# Nanobody variants against Syd

The target was the protein Syd from Idiomarina loihiensis. Its binding site was a largely helical surface, bordered by strand and loop residues.

Target sequence: MKTLEESIDALMTRYKENVPVRYTEYVEEWNSPIYGTVIDENTVEWTPCRQPEALNFDDLESALEMSFHQSIKTLFGRWYAGDLALDYQGHTISLLQTQSAEDGERLLENITGHILMKRRLKQPETVFIGLGSEDDGLLVTIDNQSGAVGLEWVGKEQHDVLSDSLAAWLDNCQPQVETDKNS

Starting nanobody (VHH) sequence: EVQLVESGGGLVQAGGSLRLFCAASGFTVDYNYMAWLRQAPGKRREWVALIHSVGRTDYADSVKDRFTISRDNAKNTVSLQMNSLKPEDTAIYFCAAKTIYMVYKSEYDYWGQGTQVTVSS

Modelled complex:
């Protein structure tokens, strides 16, 4: 069976093979290590690269007095990349990534906000890893206790468990091949 | 549908105070980034104040110690208390919001239509 790292790397390989030119928002000031050819003032090509040091969750774990499920730390600590446009069993999903160390720090702050919301609502703690592309407020999350990947609306509990583990879920995700939007 | 609606603008003498409000619907102010920006005639829109998803606040140097951003989660509003107003603070003030789920996006996701603040000498 594949490790989570192997599943992430295999997905990245499939993504590069099926989306050979990848675009993301260009922000000159960000100077992201994934940036390649600048297409215009708002658009840059990107290529994933391994994080030289994995995004560190230790300070956040101390501040929140919790431990994050290892799959969350592995997912966000392996690559710098743009968000991955994926299909999973008919669900159109944007799998979140970070583009730089600075972007990682912003991700950690936003995870804090999500955890504080879950605590205030007295819901099981989850961490968002993706967005439903067509549905405002639909998240793909990992349940922090079990590692289960599921769907949840912002402010609600997971309502649909997609997989018992992130690795298994990623192995069943496919890159979304863009089709004509208005042809 | 997300809507941000500003209110509380008006005319005020220099040295006076004014409080702006931003009411949100379809969007929860508590768990996201909320900001105030302003645009003076003939100038670019500039950032004024930010309240982070976790409650930390940041201010532009030009307004630091005079302006205070805060939020009221029960009313789902954000406010900007503006004290010691100067003619240079004259501008249209915009409320803006950014979701915590789009970490690397450069732009605010939602904007209000703005409220005019005019500070007379």
């Amino acid at each position: 069976m594949k490790t989570l790292e192997e599943s992430i790397d295999a997905l990245m390989t499939r993504y590069k093979e099926n989306v050979p030119v990848r675009y993301t928002e260009y922000v000159e000031e960000w100077n992201s290590p994934i940036y390649g050819t600048v297409i215009d003032e708002n658009t840059v090509e990107w290529t994933p690269c391994r994080q030289p040091e994995a995004l560190n969750f230790d300070d956040l774990e101390s501040a929140l007095e919790m431990s994050f499920h290892q799959s969350i730390k592995t997912l966000f600590g392996r690559w710098y990349a743009g968000d991955l446009a994926l299909d999973y069993q008919g669900h159109t999903i944007s799998l979140l990534q970070t583009q730089s160390a600075e972007d990682g720090e912003r991700l950690l702050e936003n995870i804090t906000g999500h955890i504080l919301m879950k605590r205030r609502l007295k819901q099981p703690e989850t961490v968002f890893i993706g967005l439903g592309s067509e549905d405002d407020g639909l998240l793909v999350t990992i349940d922090n206790q079990s590692g289960a990947v599921g769907l949840e609306w912002v402010g609600k509990e997971q309502h649909d468990v997609l997989s018992d583990s992130l690795a298994a879920w990623l192995d069943n995700c496919q890159p979304q091949v863009e089709t004509d939007k208005n042809s | 549908e997300v809507q941000l609606v500003e209110s509380g603008g008006g005319l005020v003498q220099a040295g006076g105070s004014l409080r702006l409000f931003c009411a949100a619907s379809g969007f929860t102010v508590d768990y996201n980034y909320m900001a105030w920006l302003r645009q003076a005639p003939g100038k670019r829109r500039e950032w004024v104040a930010l309240i982070h998803s976790v409650g930390r606040t940041d201010y532009a140097d030009s307004v630091k110690d005079r302006f205070t951003i805060s939020r009221d989660n029960a009313k789902n509003t954000v406010s900007l208390q503006m004290n010691s107003l100067k003619p240079e603070d004259t501008a249209i003030y915009f409320c803006a919001a950014k979701t915590i789920y789009m970490v690397y996006k450069s732009e605010y996701d939602y904007w209000g239509q703005g409220t005019q603040v005019t500070v007379s000498s």

All structures and outcomes here were computed, not measured. Residues were numbered sequentially along each chain, not by an antibody scheme. Each trial was built on and compared with the current lead, initially the starting design.

## The CDR1 edge and the CDR3 core

Trial 1 made Asp30Glu in the binder's CDR1, where the aspartate formed a salt bridge with target Arg120. The mutation left predicted binding essentially unchanged and was not kept. Glu30 made the same salt bridge, suggesting that a longer acid added little.

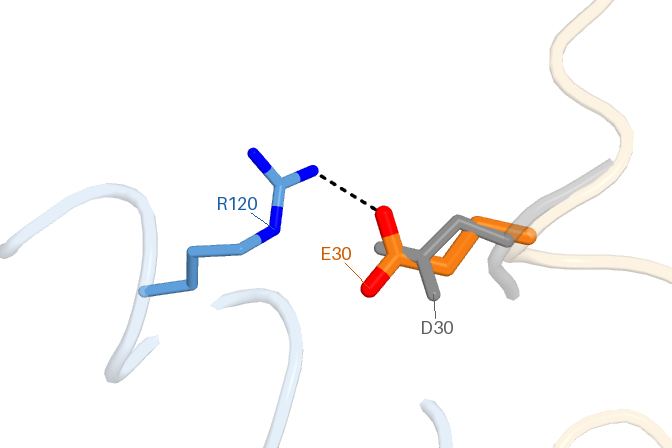
Asp30Glu beside target Arg120, with the old side chain gray, the new one orange and target residues blue. Dashes in these pictures mark polar contacts in a single prediction; some don't hold up in repeat predictions, and the text doesn't count them.

Trial 2 made Ile100Thr in CDR3. The isoleucine lay against target Asn110 and His114, and its backbone hydrogen-bonded to Asn110. This variant was expected to bind far more weakly than the current lead. It could not be placed reliably on the target, but a smaller, more polar side chain may have given up important packing against the helix.

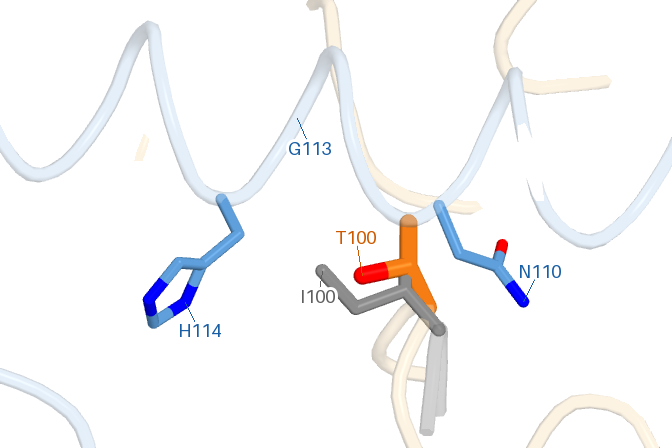
Ile100Thr with target Asn110, Gly113 and His114.

Trial 3 combined Ile100Leu, at the same helix contact, with Ser106His. Binder Ser106, also in CDR3, touched target Trp30 and made backbone and side-chain hydrogen bonds to target Glu25. The predicted effect was a large reduction in binding. No dependable structure emerged. Altered branching at 100 or lost hydrogen bonds at 106 could have been responsible, and the trial did not separate them.

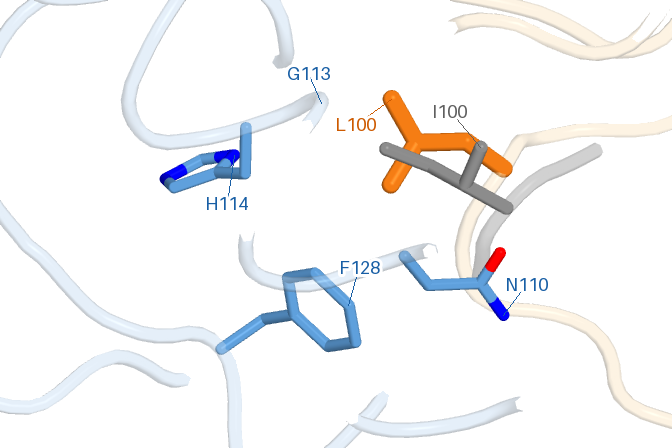
Ile100Leu with target Asn110, Gly113, His114 and Phe128.

Trial 4 assessed Asp30Ser, replacing the acid paired with target Arg120. The binder was predicted to outperform the current lead, and Ser30 was carried forward. The serine only grazed Arg120. Binder His52 gained a hydrogen bond to target Asn110, while binder Tyr33 lost contacts with target Glu109 and Asn110. The salt bridge seemed dispensable, perhaps because it barely repaid the cost of stripping water from the charges.

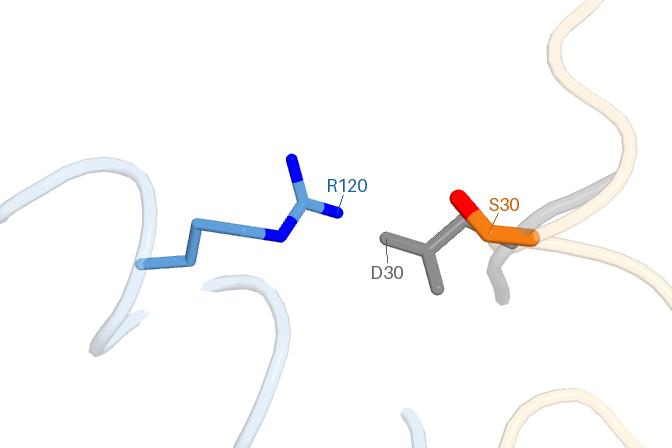
Asp30Ser beside target Arg120.

## CDR3 near target Trp30 and Asn110

Trial 5 made Tyr104Lys in CDR3. In the current lead, the tyrosine rested against target Trp30, Gln99 and Asp103 and hydrogen-bonded to target Tyr35. The mutation left modelled binding about the same and was set aside. The binder shifted, bringing Lys104 against target Glu25 and breaking the hydrogen bonds from binder Ser106 to that residue. New packing, including binder Tyr101 on target Leu131, may have compensated.

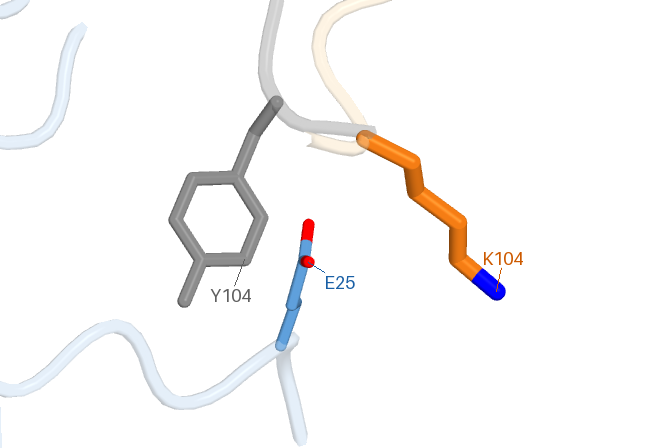
Tyr104Lys beside target Glu25, with the old binder laid onto the new pose.

Trial 6 made Tyr104Asn, exchanging the same ring beside target Trp30 for a small amide. Binding was predicted to be probably weaker than the current lead's, so the tyrosine stayed. Asn104 still touched target Trp30 and Gln99, and hydrogen-bonded to target Asp83 in place of Tyr35. It may have filled the space less well than a ring.

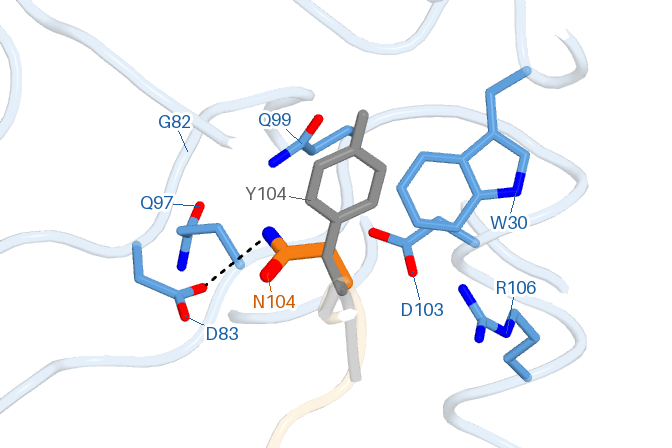
Tyr104Asn among target residues including Trp30, Asp83, Gln99 and Asp103.

Trial 7 made Ile100Asn. The isoleucine now sat against target Asn110 and Gly113, with its backbone hydrogen bond intact. The computed effect on binding was a large reduction, and the variant's position on the target was uncertain. As with threonine, a polar group seemed a poor substitute for hydrocarbon packing on the helix.

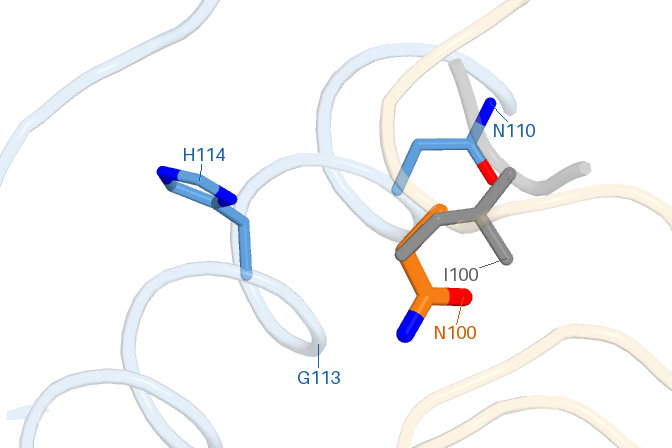
Ile100Asn with target Asn110, Gly113 and His114.

Trial 8 assessed Tyr104His, again replacing the ring that contacted target Trp30, Tyr35, Gln99 and Asp103. The binder was predicted to outperform the current lead by a wide margin, and His104 was carried forward with Ser30. The histidine lay against target Trp30 and Gln99 and hydrogen-bonded to target Asp83. Asparagine had the same partners, so contacts alone did not explain the gain. A compact ring may have combined packing and hydrogen bonding better than either the amide or the larger tyrosine.

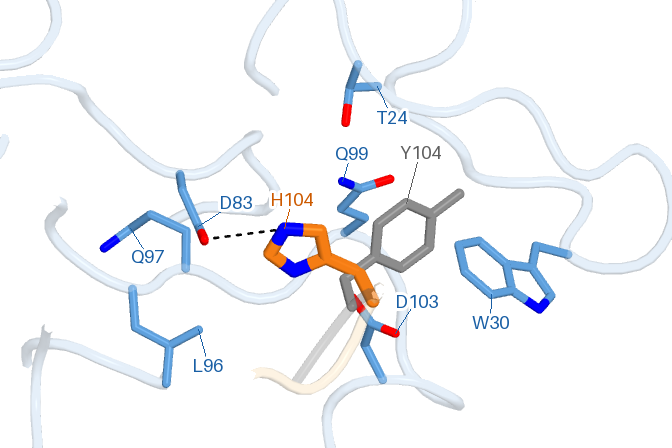
Tyr104His among target residues including Trp30, Asp83, Gln99 and Asp103.

## CDR2 along the target helix

Trial 9 made Val54Arg in CDR2, where the valine touched target Glu109 and Thr112. The mutation greatly weakened predicted binding, and no trustworthy arrangement of the complex resulted. Although Glu109 offered an opposite charge, arginine was possibly too bulky this close to the helix.

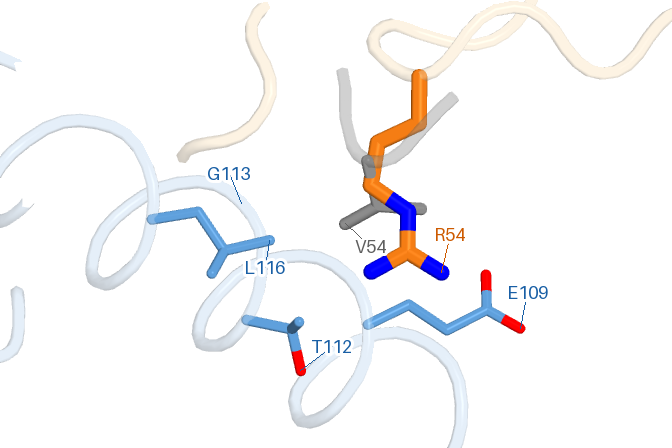
Val54Arg with target Glu109, Thr112, Gly113 and Leu116.

Trial 10 made Val54Asn at the same contact with target Glu109 and Thr112. Expected binding was on par with the current lead's, and the valine stayed. Asn54 retained the Thr112 contact, while binder Val103 traded target Arg106 for Leu96. The position appeared to tolerate polarity in a modestly sized side chain.

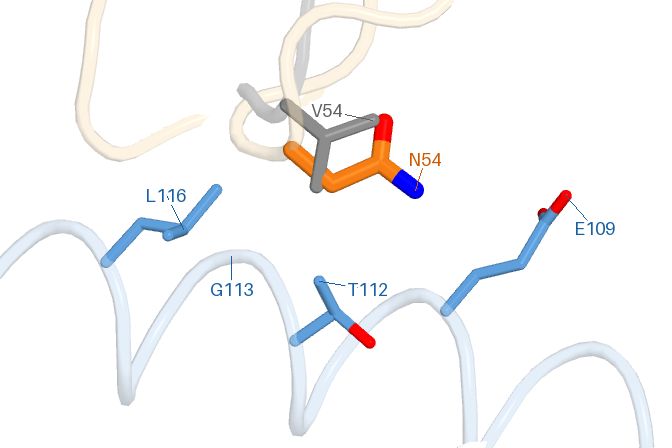
Val54Asn with target Glu109, Thr112, Gly113 and Leu116.

## Contacts with target Leu131, Arg120, Asn110 and Thr112

Trial 11 made Met102Leu in CDR3, where the methionine leaned on target Leu131. The predicted effect was neutral, and the mutation was not adopted. Leu102 made the same contact, suggesting that either hydrophobic side chain could cover this strand residue.

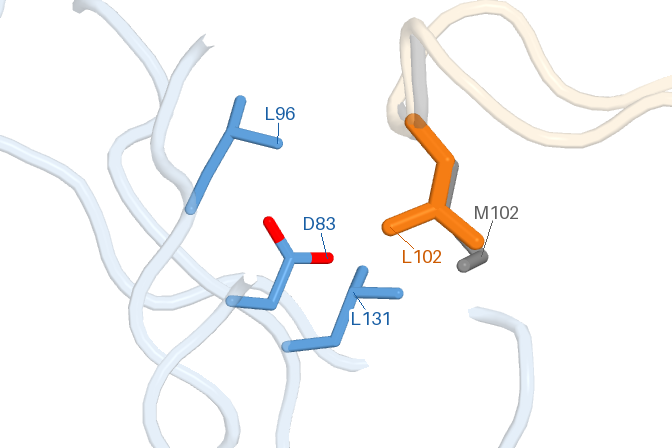
Met102Leu with target Asp83, Leu96 and Leu131.

Trial 12 assessed Ser30Arg, at the CDR1 serine that only brushed target Arg120. The binder was predicted to fall far short of the current lead, and its contacts could not be assigned with confidence. Since both acids and serine had been accommodated here, repulsion from Arg120 was a plausible cause, although bulk may have contributed.

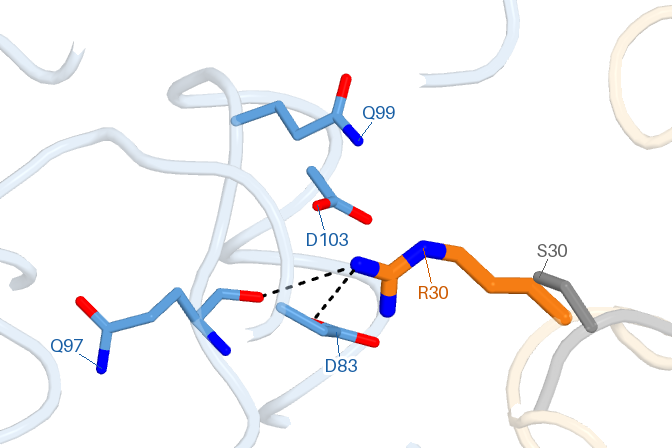
Ser30Arg with target Asp83, Gln97, Gln99 and Asp103, the old binder laid onto the new pose.

Trial 13 made Ile100Lys, replacing the CDR3 side chain that rested on target Asn110 and Gly113. The mutation sharply weakened modelled binding and left the binder without a reliable placement. A charged group probably suited this close packing no better than threonine or asparagine had.

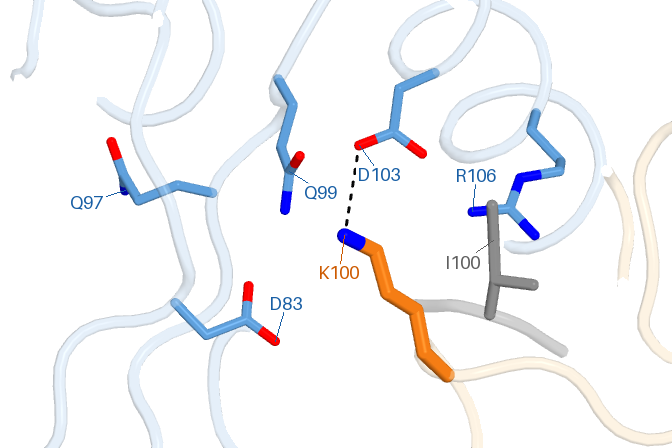
Ile100Lys with target Asp83, Gln97, Gln99, Asp103 and Arg106, the old binder laid onto the new pose.

Trial 14 made Val54Thr, at the CDR2 valine touching target Glu109 and Thr112. This variant was expected to bind more strongly than the current lead and was kept. Thr54 stayed against Thr112. Elsewhere, binder Tyr31 gained contact with target Gly155, and binder Tyr110 lost a hydrogen bond to target Asp136. Threonine may have preserved valine's branched shape while better suiting polar neighbours, though it showed no new hydrogen bond to the target.

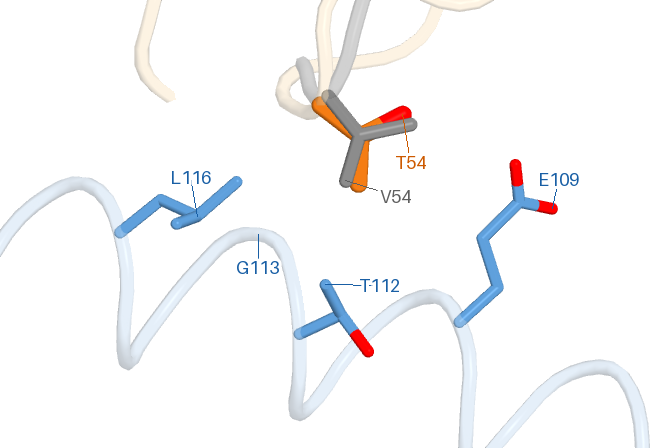
Val54Thr with target Glu109, Thr112, Gly113 and Leu116.

## The whole interface

The best design carried Asp30Ser, Val54Thr and Tyr104His. It was predicted to bind far better than the start, and its interface was modelled with confidence.

Final sequence: EVQLVESGGGLVQAGGSLRLFCAASGFTVSYNYMAWLRQAPGKRREWVALIHSTGRTDYADSVKDRFTISRDNAKNTVSLQMNSLKPEDTAIYFCAAKTIYMVHKSEYDYWGQGTQVTVSS

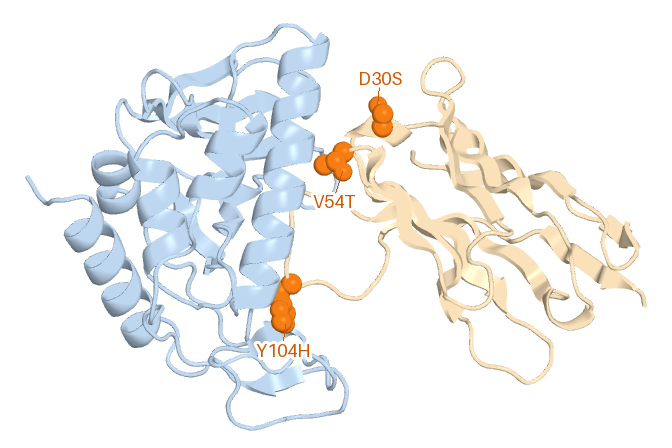
The final complex, with the target pale blue, the binder pale orange and the side chains that differ from the start as orange spheres.

The predictions favored an interface carried mainly by CDR3. Binder Ile100 held target Asn110 through packing and a backbone hydrogen bond, and either methionine or leucine at 102 covered target Leu131. Position 104 did best with histidine's small polar ring, which in the final model touched target Trp30 and hydrogen-bonded to target Tyr35, Gln99 and Asp103. Its earlier bond to Asp83 was absent, so its exact partners were less certain. Outside CDR3, the predictions favored small, uncharged hydroxyl side chains: serine at 30 and threonine at 54.

Other contacts were never varied alone, so their value was inferred from structure. Binder Tyr101 hydrogen-bonded to target His114 and lay against Phe128, Leu139 and Val154, while binder Tyr31 covered target Met117 and binder Val103 met target Arg106 and Leu107. Binder His52, Arg56 and Ser106 made polar links to target Asn110, Glu109 and Glu25, respectively.

The predictions argued against polar or charged replacements for binder Ile100, arginine at 30 or 54, the pairing of Ile100Leu with Ser106His and, less firmly, asparagine at 104.